Q: The target is holo-[acyl-carrier-protein] synthase from Bacteroidota: MNIYGIGTDLVDIKRFDKKLANPQFVDLIFTIKEIDYCLSRKNSAESFAARFAAKEAYMKALGSGWTKEANFKEIEIIKDNQGKPFIQLHGESKVHFEKSHLKEIFVSLSHTTASASAFVIITK

The starting design is a 75-residue minibinder: MSEEEFQRVLKAMQESLKKLIEANKGKSDDEKDKIFKKWLLDYITYLPKQGIANVDDSRELLYEIWDKYIELVNQ

Predicted starting complex, target first:
Amino acid sequence: MNIYGIGTDLVDIKRFDKKLANPQFVDLIFTIKEIDYCLSRKNSAESFAARFAAKEAYMKALGSGWTKEANFKEIEIIKDNQGKPFIQLHGESKVHFEKSHLKEIFVSLSHTTASASAFVIITK
Amino acid sequence: MSEEEFQRVLKAMQESLKKLIEANKGKSDDEKDKIFKKWLLDYITYLPKQGIANVDDSRELLYEIWDKYIELVNQ
Repeated sequence: MNIYGIGTDLVDIKRFDKKLANPQFVDLIFTIKEIDYCLSRKNSAESFAARFAAKEAYMKALGSGWTKEANFKEIEIIKDNQGKPFIQLHGESKVHFEKSHLKEIFVSLSHTTASASAFVIITK
Repeated sequence: MSEEEFQRVLKAMQESLKKLIEANKGKSDDEKDKIFKKWLLDYITYLPKQGIANVDDSRELLYEIWDKYIELVNQ
């Protein structure tokens, strides 16, 4: 296994929660599945902020910024049957990942009451 | 980017946004939202490709520009 890149990100939950008040902002960043999941949680702001952090951590791990090949809505955080988070890529972000001959994406999420964080590893 | 570079980029984006809003004043809120998101994607995705903005810079620009967009459409 070879590590292509790592990325970490921290998101201030109160600042981000202010953005969540606008449905068009939420729609820019999150998929329908992500929205449904986050709204089902007791503290939806923490769940949203953690996913936003994961998307930014992915961009950092890839070595890029927010681009058409690493786009927020195309970097979807999903849970498996065991509740473990993973990233599923869509669209041009998926195409770029495959064309770059990258192998796997690992993600971990955490939060306090004030901050959400994510850590991403991309292998090659 | 430096604080000076950040403010220069932000000001340029805000001026471009003002023109965009004015040009589309007669459109529905839904149409304006789509136009804004396309403009935002084109603008902000360009900056990292040119090495101007990292992920953290882009997040701060997104936050500031979104606040400005809400301000302008509520006038």

Where do they meet?

A: The binder's second and third helices cover a site combining hydrophobic target residues (F25, L28, F52), charged ones (D9, R15, K19, D27, E56, K60) and a loop around target W66. All structures and outcomes here are computed, not measured.

Q: Taking that design as the incumbent, is the binder mutation D33->S harmful or helpful to the complex?

A: Very harmful, by prediction. Serine on helix 2 still touches target Q24, as aspartate does, but binder K37 loses its hydrogen bond to that residue's backbone and its contact with target L28. The cost may be indirect.

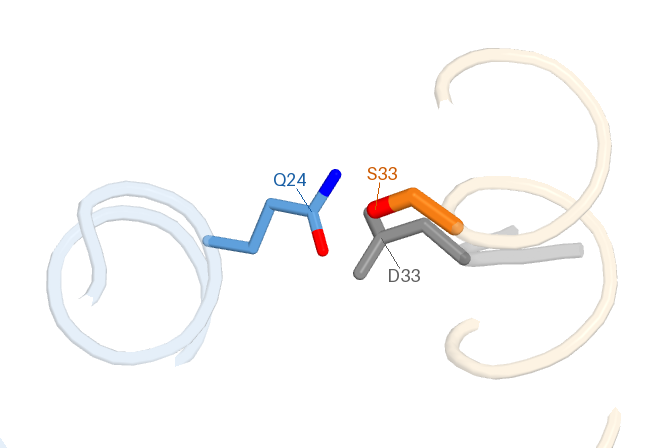
D33->S beside target Q24, with the old side chain gray, the new one orange and the target blue. These views use one predicted model apiece and draw its polar contacts as dashes; the text counts only contacts that most of the models share.

Q: Does L41->A weaken binding?

A: Yes, it is predicted to. This helix 2 leucine rests against target W66, while alanine makes no lasting contact. A lone methyl group is probably too short to reach the loop, and new contacts elsewhere apparently don't compensate.

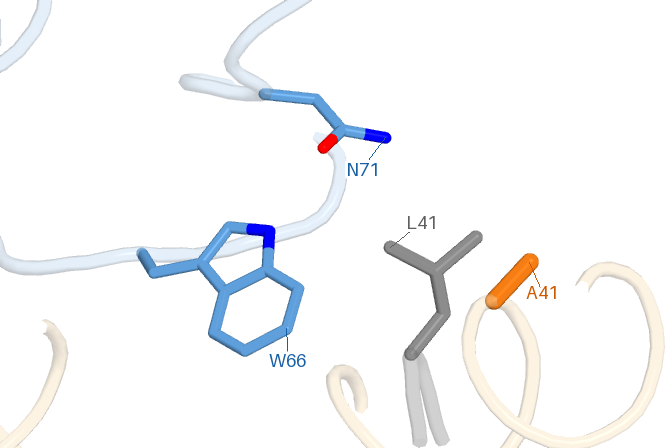
L41->A with target W66 and N71.

Q: Does L40->K reduce the binder's affinity for the target?

A: Yes, predicted affinity falls sharply. The helix 2 leucine only grazes target L28 and W66, yet the lysine candidate cannot be placed reliably on the target. A charge is probably costly beside such hydrophobic residues.

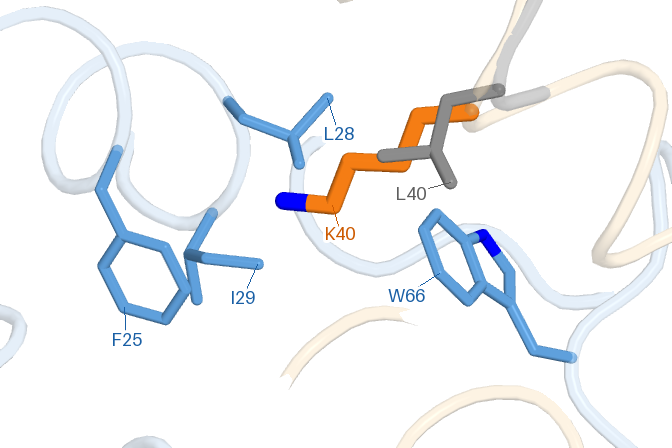
L40->K laid onto the earlier design's pose, with target F25, L28, I29 and W66.

Q: Would you expect E60->P to loosen this binder's hold?

A: Yes, the modelled hold loosens greatly. Glutamate forms a salt bridge with target R15, and proline offers no steady contact in return. Lacking a backbone amide hydrogen, proline may also distort helix 3.

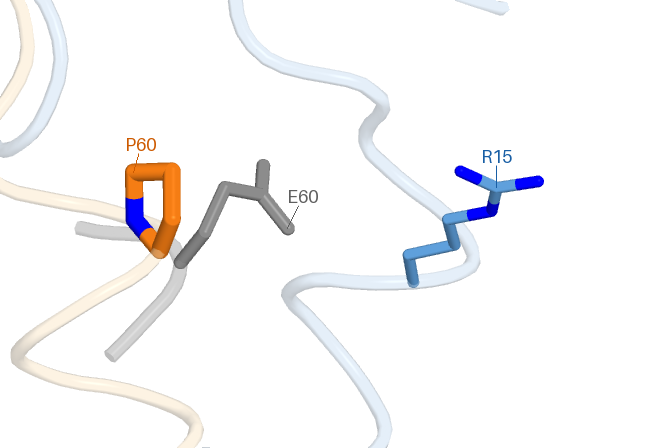
E60->P with target R15.

Q: Is D33->F something I'd regret ordering, binding-wise?

A: No, predicted binding improves, and this candidate becomes the incumbent. Phenylalanine keeps the contact with target Q24 and extends to target D27. Removing an acid near that aspartate can't be the whole explanation, because serine does so too. The ring's larger packing surface is the likelier benefit.

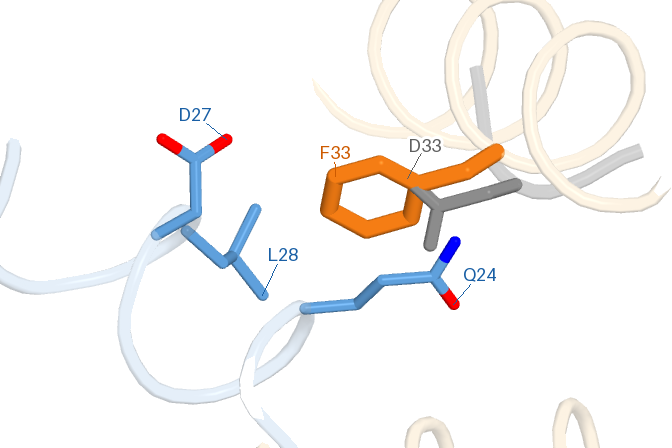
D33->F with target Q24, D27 and L28.

Q: Is the Y63->R variant predicted to bind more strongly?

A: No, it appears to bind far more weakly. From helix 3, tyrosine nestles among target R15, F16, K19 and F52; with arginine, no dependable binding arrangement emerges. A ring plausibly suits the two phenylalanines, whereas arginine brings positive charge to an already positive spot.

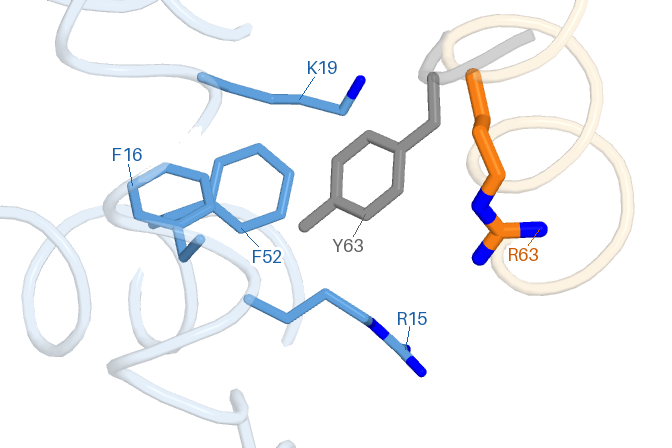
Y63->R with target R15, F16, K19 and F52.

Q: Is L47->Y harmful or helpful to the complex?

A: Neither; the prediction is roughly neutral, so the incumbent stays. Leucine on helix 2 just brushes target W66, and tyrosine finds no steady partner. The added ring seems to go unused.

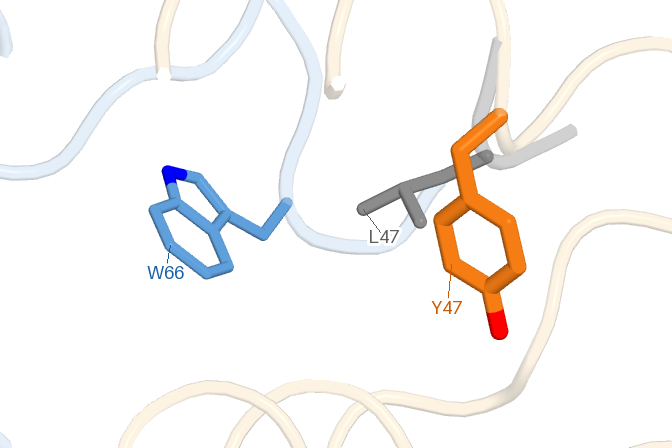
L47->Y with target W66.

Q: Does K18->R weaken binding?

A: No, computed binding looks unaffected, and the mutation isn't kept. This position is on helix 1, where neither side chain engages the target, and the swap preserves the positive charge.

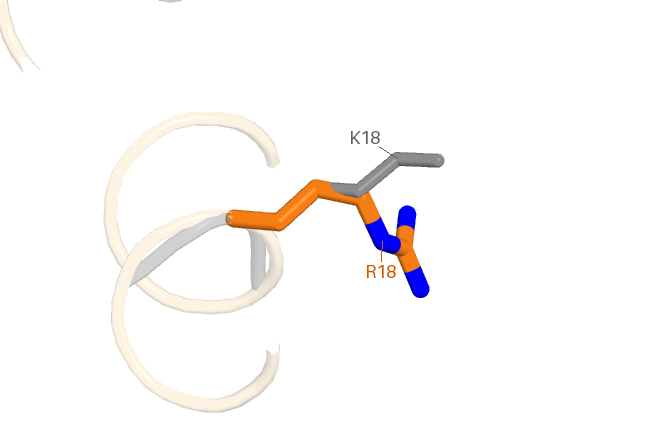
K18->R, with no target residue close enough to draw.

Q: Does P48->T reduce affinity?

A: No, it raises predicted affinity greatly, and joins D33->F in the incumbent. Proline on helix 2 only skims target T67. Threonine lies against target G65, W66 and T67 and hydrogen-bonds to the tryptophan's backbone, while binder L41 gains contacts with target W66 and N71. The benefit could come from threonine's own contacts or from freeing the helix of proline.

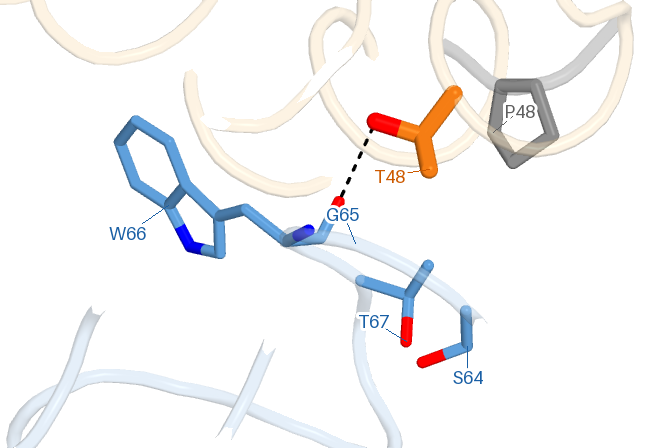
P48->T with target S64, G65, W66 and T67.

Q: Would you expect T48->A to loosen the hold?

A: No, the modelled hold is about the same, and threonine stays. Alanine touches target S64 through T67 only lightly and lacks the hydrogen bond. That suggests the earlier gain owes more to removing proline than to anything specific about threonine.

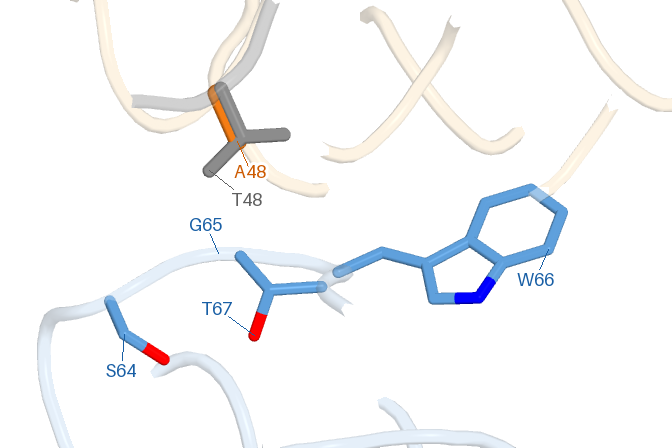
T48->A with target S64, G65, W66 and T67.

Q: Would I regret ordering K37->L?

A: Probably; predicted binding gets much worse. This helix 2 lysine forms a salt bridge with target D27 and leans on target L28. Leucine could in principle supply packing but not charge, and its candidate has no trustworthy placement, so the salt bridge may matter.

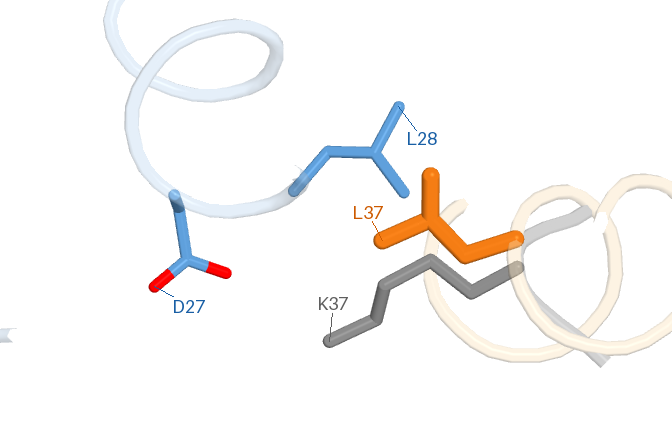
K37->L laid onto the earlier design's pose, with target D27 and L28.

Q: Is the D67->R variant predicted to bind more strongly?

A: No, it appears much weaker. Aspartate on helix 3 pairs with target K19, and with arginine the structure of the complex becomes uncertain. Reversing the charge presumably turns attraction into repulsion.

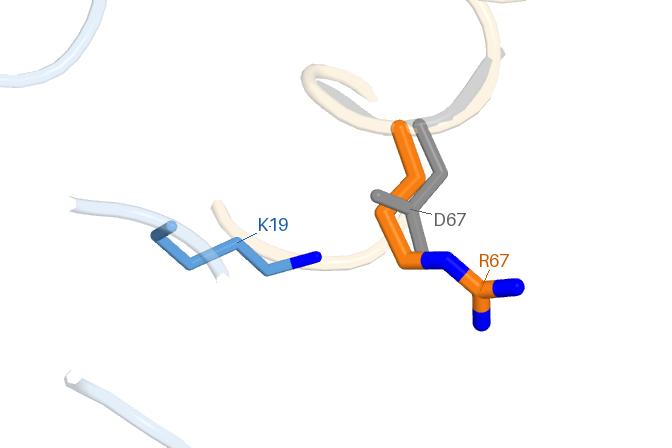
D67->R laid onto the earlier design's pose, with target K19.

Q: Is Y69->Q harmful or helpful?

A: Severely harmful, in the prediction. This helix 3 tyrosine has only a glancing contact with target Q24, yet the glutamine candidate finds no convincing fit. The contacts don't explain this; perhaps the ring supports the binder's own fold.

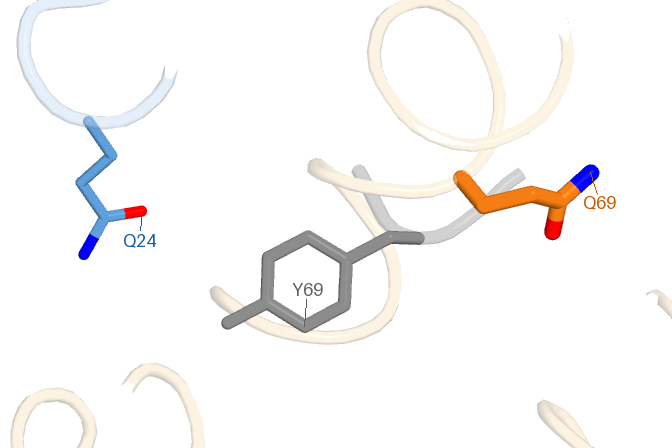
Y69->Q laid onto the earlier design's pose, with target Q24.

Q: Does I44->R weaken binding?

A: Yes, computed binding weakens. Both side chains reach target W66 from helix 2, but with arginine, binder T48 and S58 lose their packing against that tryptophan. Compact, hydrophobic isoleucine probably seats the ring better than a long, charged chain does.

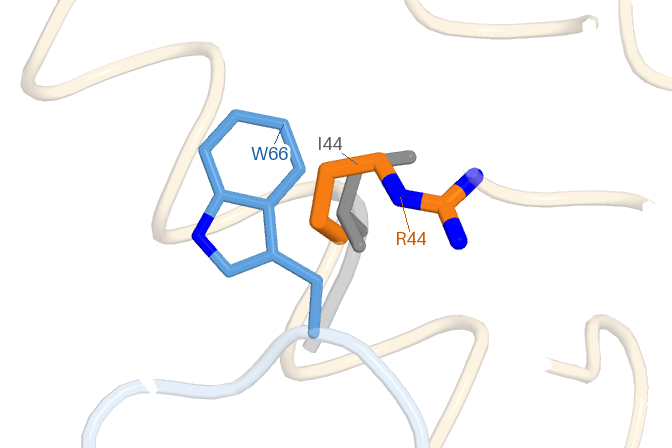
I44->R with target W66.

Q: Does L62->F reduce affinity?

A: No, it leaves predicted affinity about as is, and leucine stays. From helix 3, leucine contacts target F25, F52 and W66. Phenylalanine gives up target F52 and gains target L28 and I29, which looks like an even trade within a hydrophobic patch.

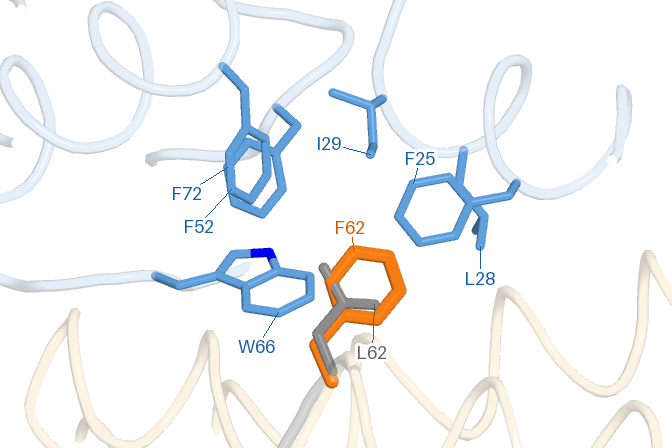
L62->F with target F25, L28, I29, F52, W66 and F72.

Q: Would you expect D30->P to loosen the hold?

A: No, the expected hold is essentially unchanged, so the incumbent stands. Aspartate scarcely reaches target Q24, and proline makes no stable contact. The position is peripheral and early in helix 2, where proline may be easier to accommodate.

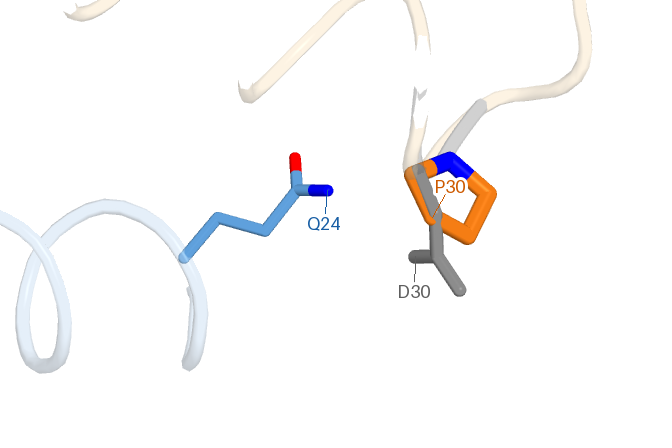
D30->P with target Q24.

Q: Is D30->F an order I'd regret?

A: Not really; predicted binding is unchanged, though the mutation isn't adopted. Phenylalanine gives up the faint touch on target Q24 and finds nothing lasting. Unlike at binder position 33, the ring seems to have no surface to settle against.

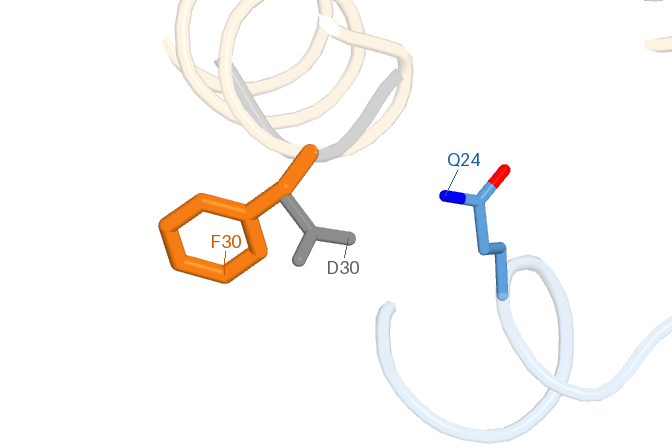
D30->F with target Q24.

Q: Is the K37->A variant predicted to bind more strongly?

A: No, it appears to bind far more weakly. Alanine removes the side chain that engages target D27 and L28, and the binder's placement becomes unreliable. Since leucine also fares badly, hydrophobic bulk seems no substitute for lysine's charge and reach.

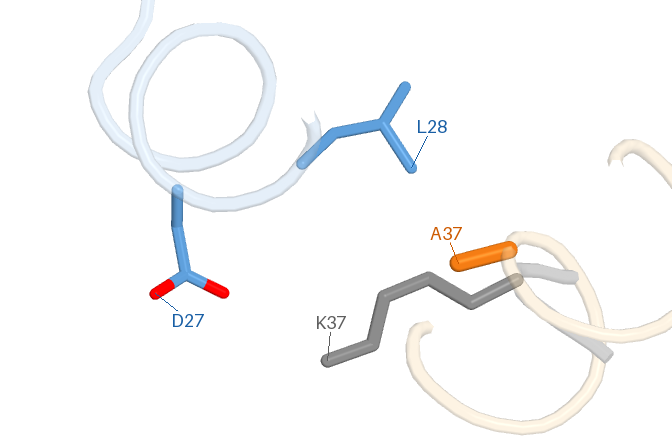
K37->A laid onto the earlier design's pose, with target D27 and L28.

Q: Is T45->M harmful or helpful to the complex?

A: Harmful, as modelled. Threonine on helix 2 touches target T67 and K68 and hydrogen-bonds to the latter's backbone. Methionine retains only the packing against target K68. A short side chain with a hydroxyl probably fits this loop more closely.

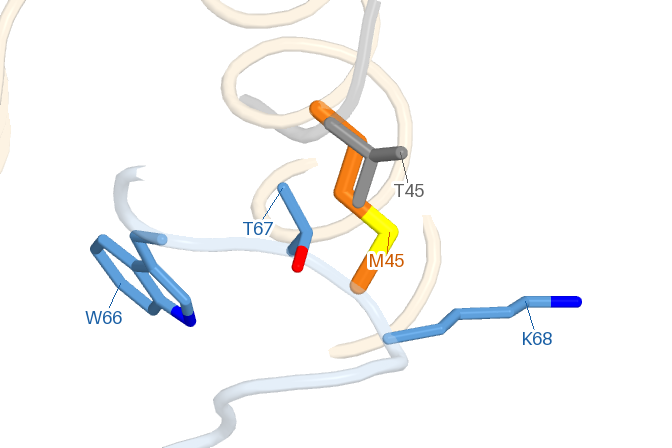
T45->M with target W66, T67 and K68.

Q: Which design comes out best overall?

A: The one carrying D33->F and P48->T, which has a confidently modelled interface and is predicted to bind far better than the start: MSEEEFQRVLKAMQESLKKLIEANKGKSDDEKFKIFKKWLLDYITYLTKQGIANVDDSRELLYEIWDKYIELVNQ

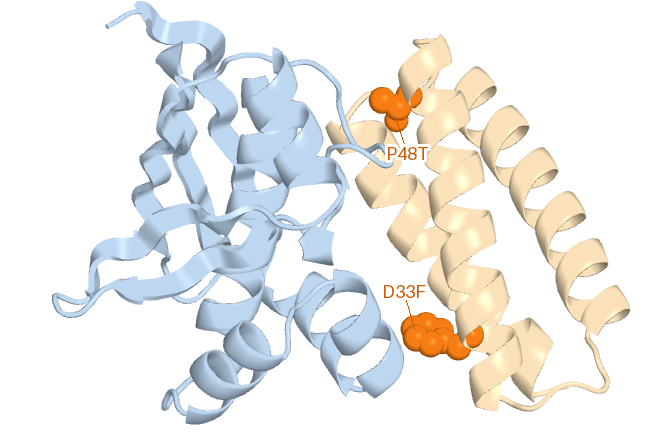
The final complex, with the target pale blue, the binder pale orange and the side chains changed by D33->F and P48->T as orange spheres.

Q: What does this target want from a binder?

A: The predictions favor a hydrophobic center with matched charges around it. Binder L40, L41, I44 and L62 gather around target W66, with phenylalanine also tolerated at 62. Aromatic rings are favored at binder 63, beside target F16 and F52, and at binder 33, beside target Q24 and D27. The charge pairs to preserve are binder K37 with target D27, binder E60 with target R15, and binder D67 with target K19. Facing the target loop, the binder does well with threonine at 45 and threonine or alanine at 48.

On the binder, the predictions argue against positive charge at 40, 44, 63 or 67, proline at 48 or 60, serine at 33, alanine at 41 and methionine at 45. They also favor keeping binder Y69, a reminder that a residue making little contact isn't necessarily free to change.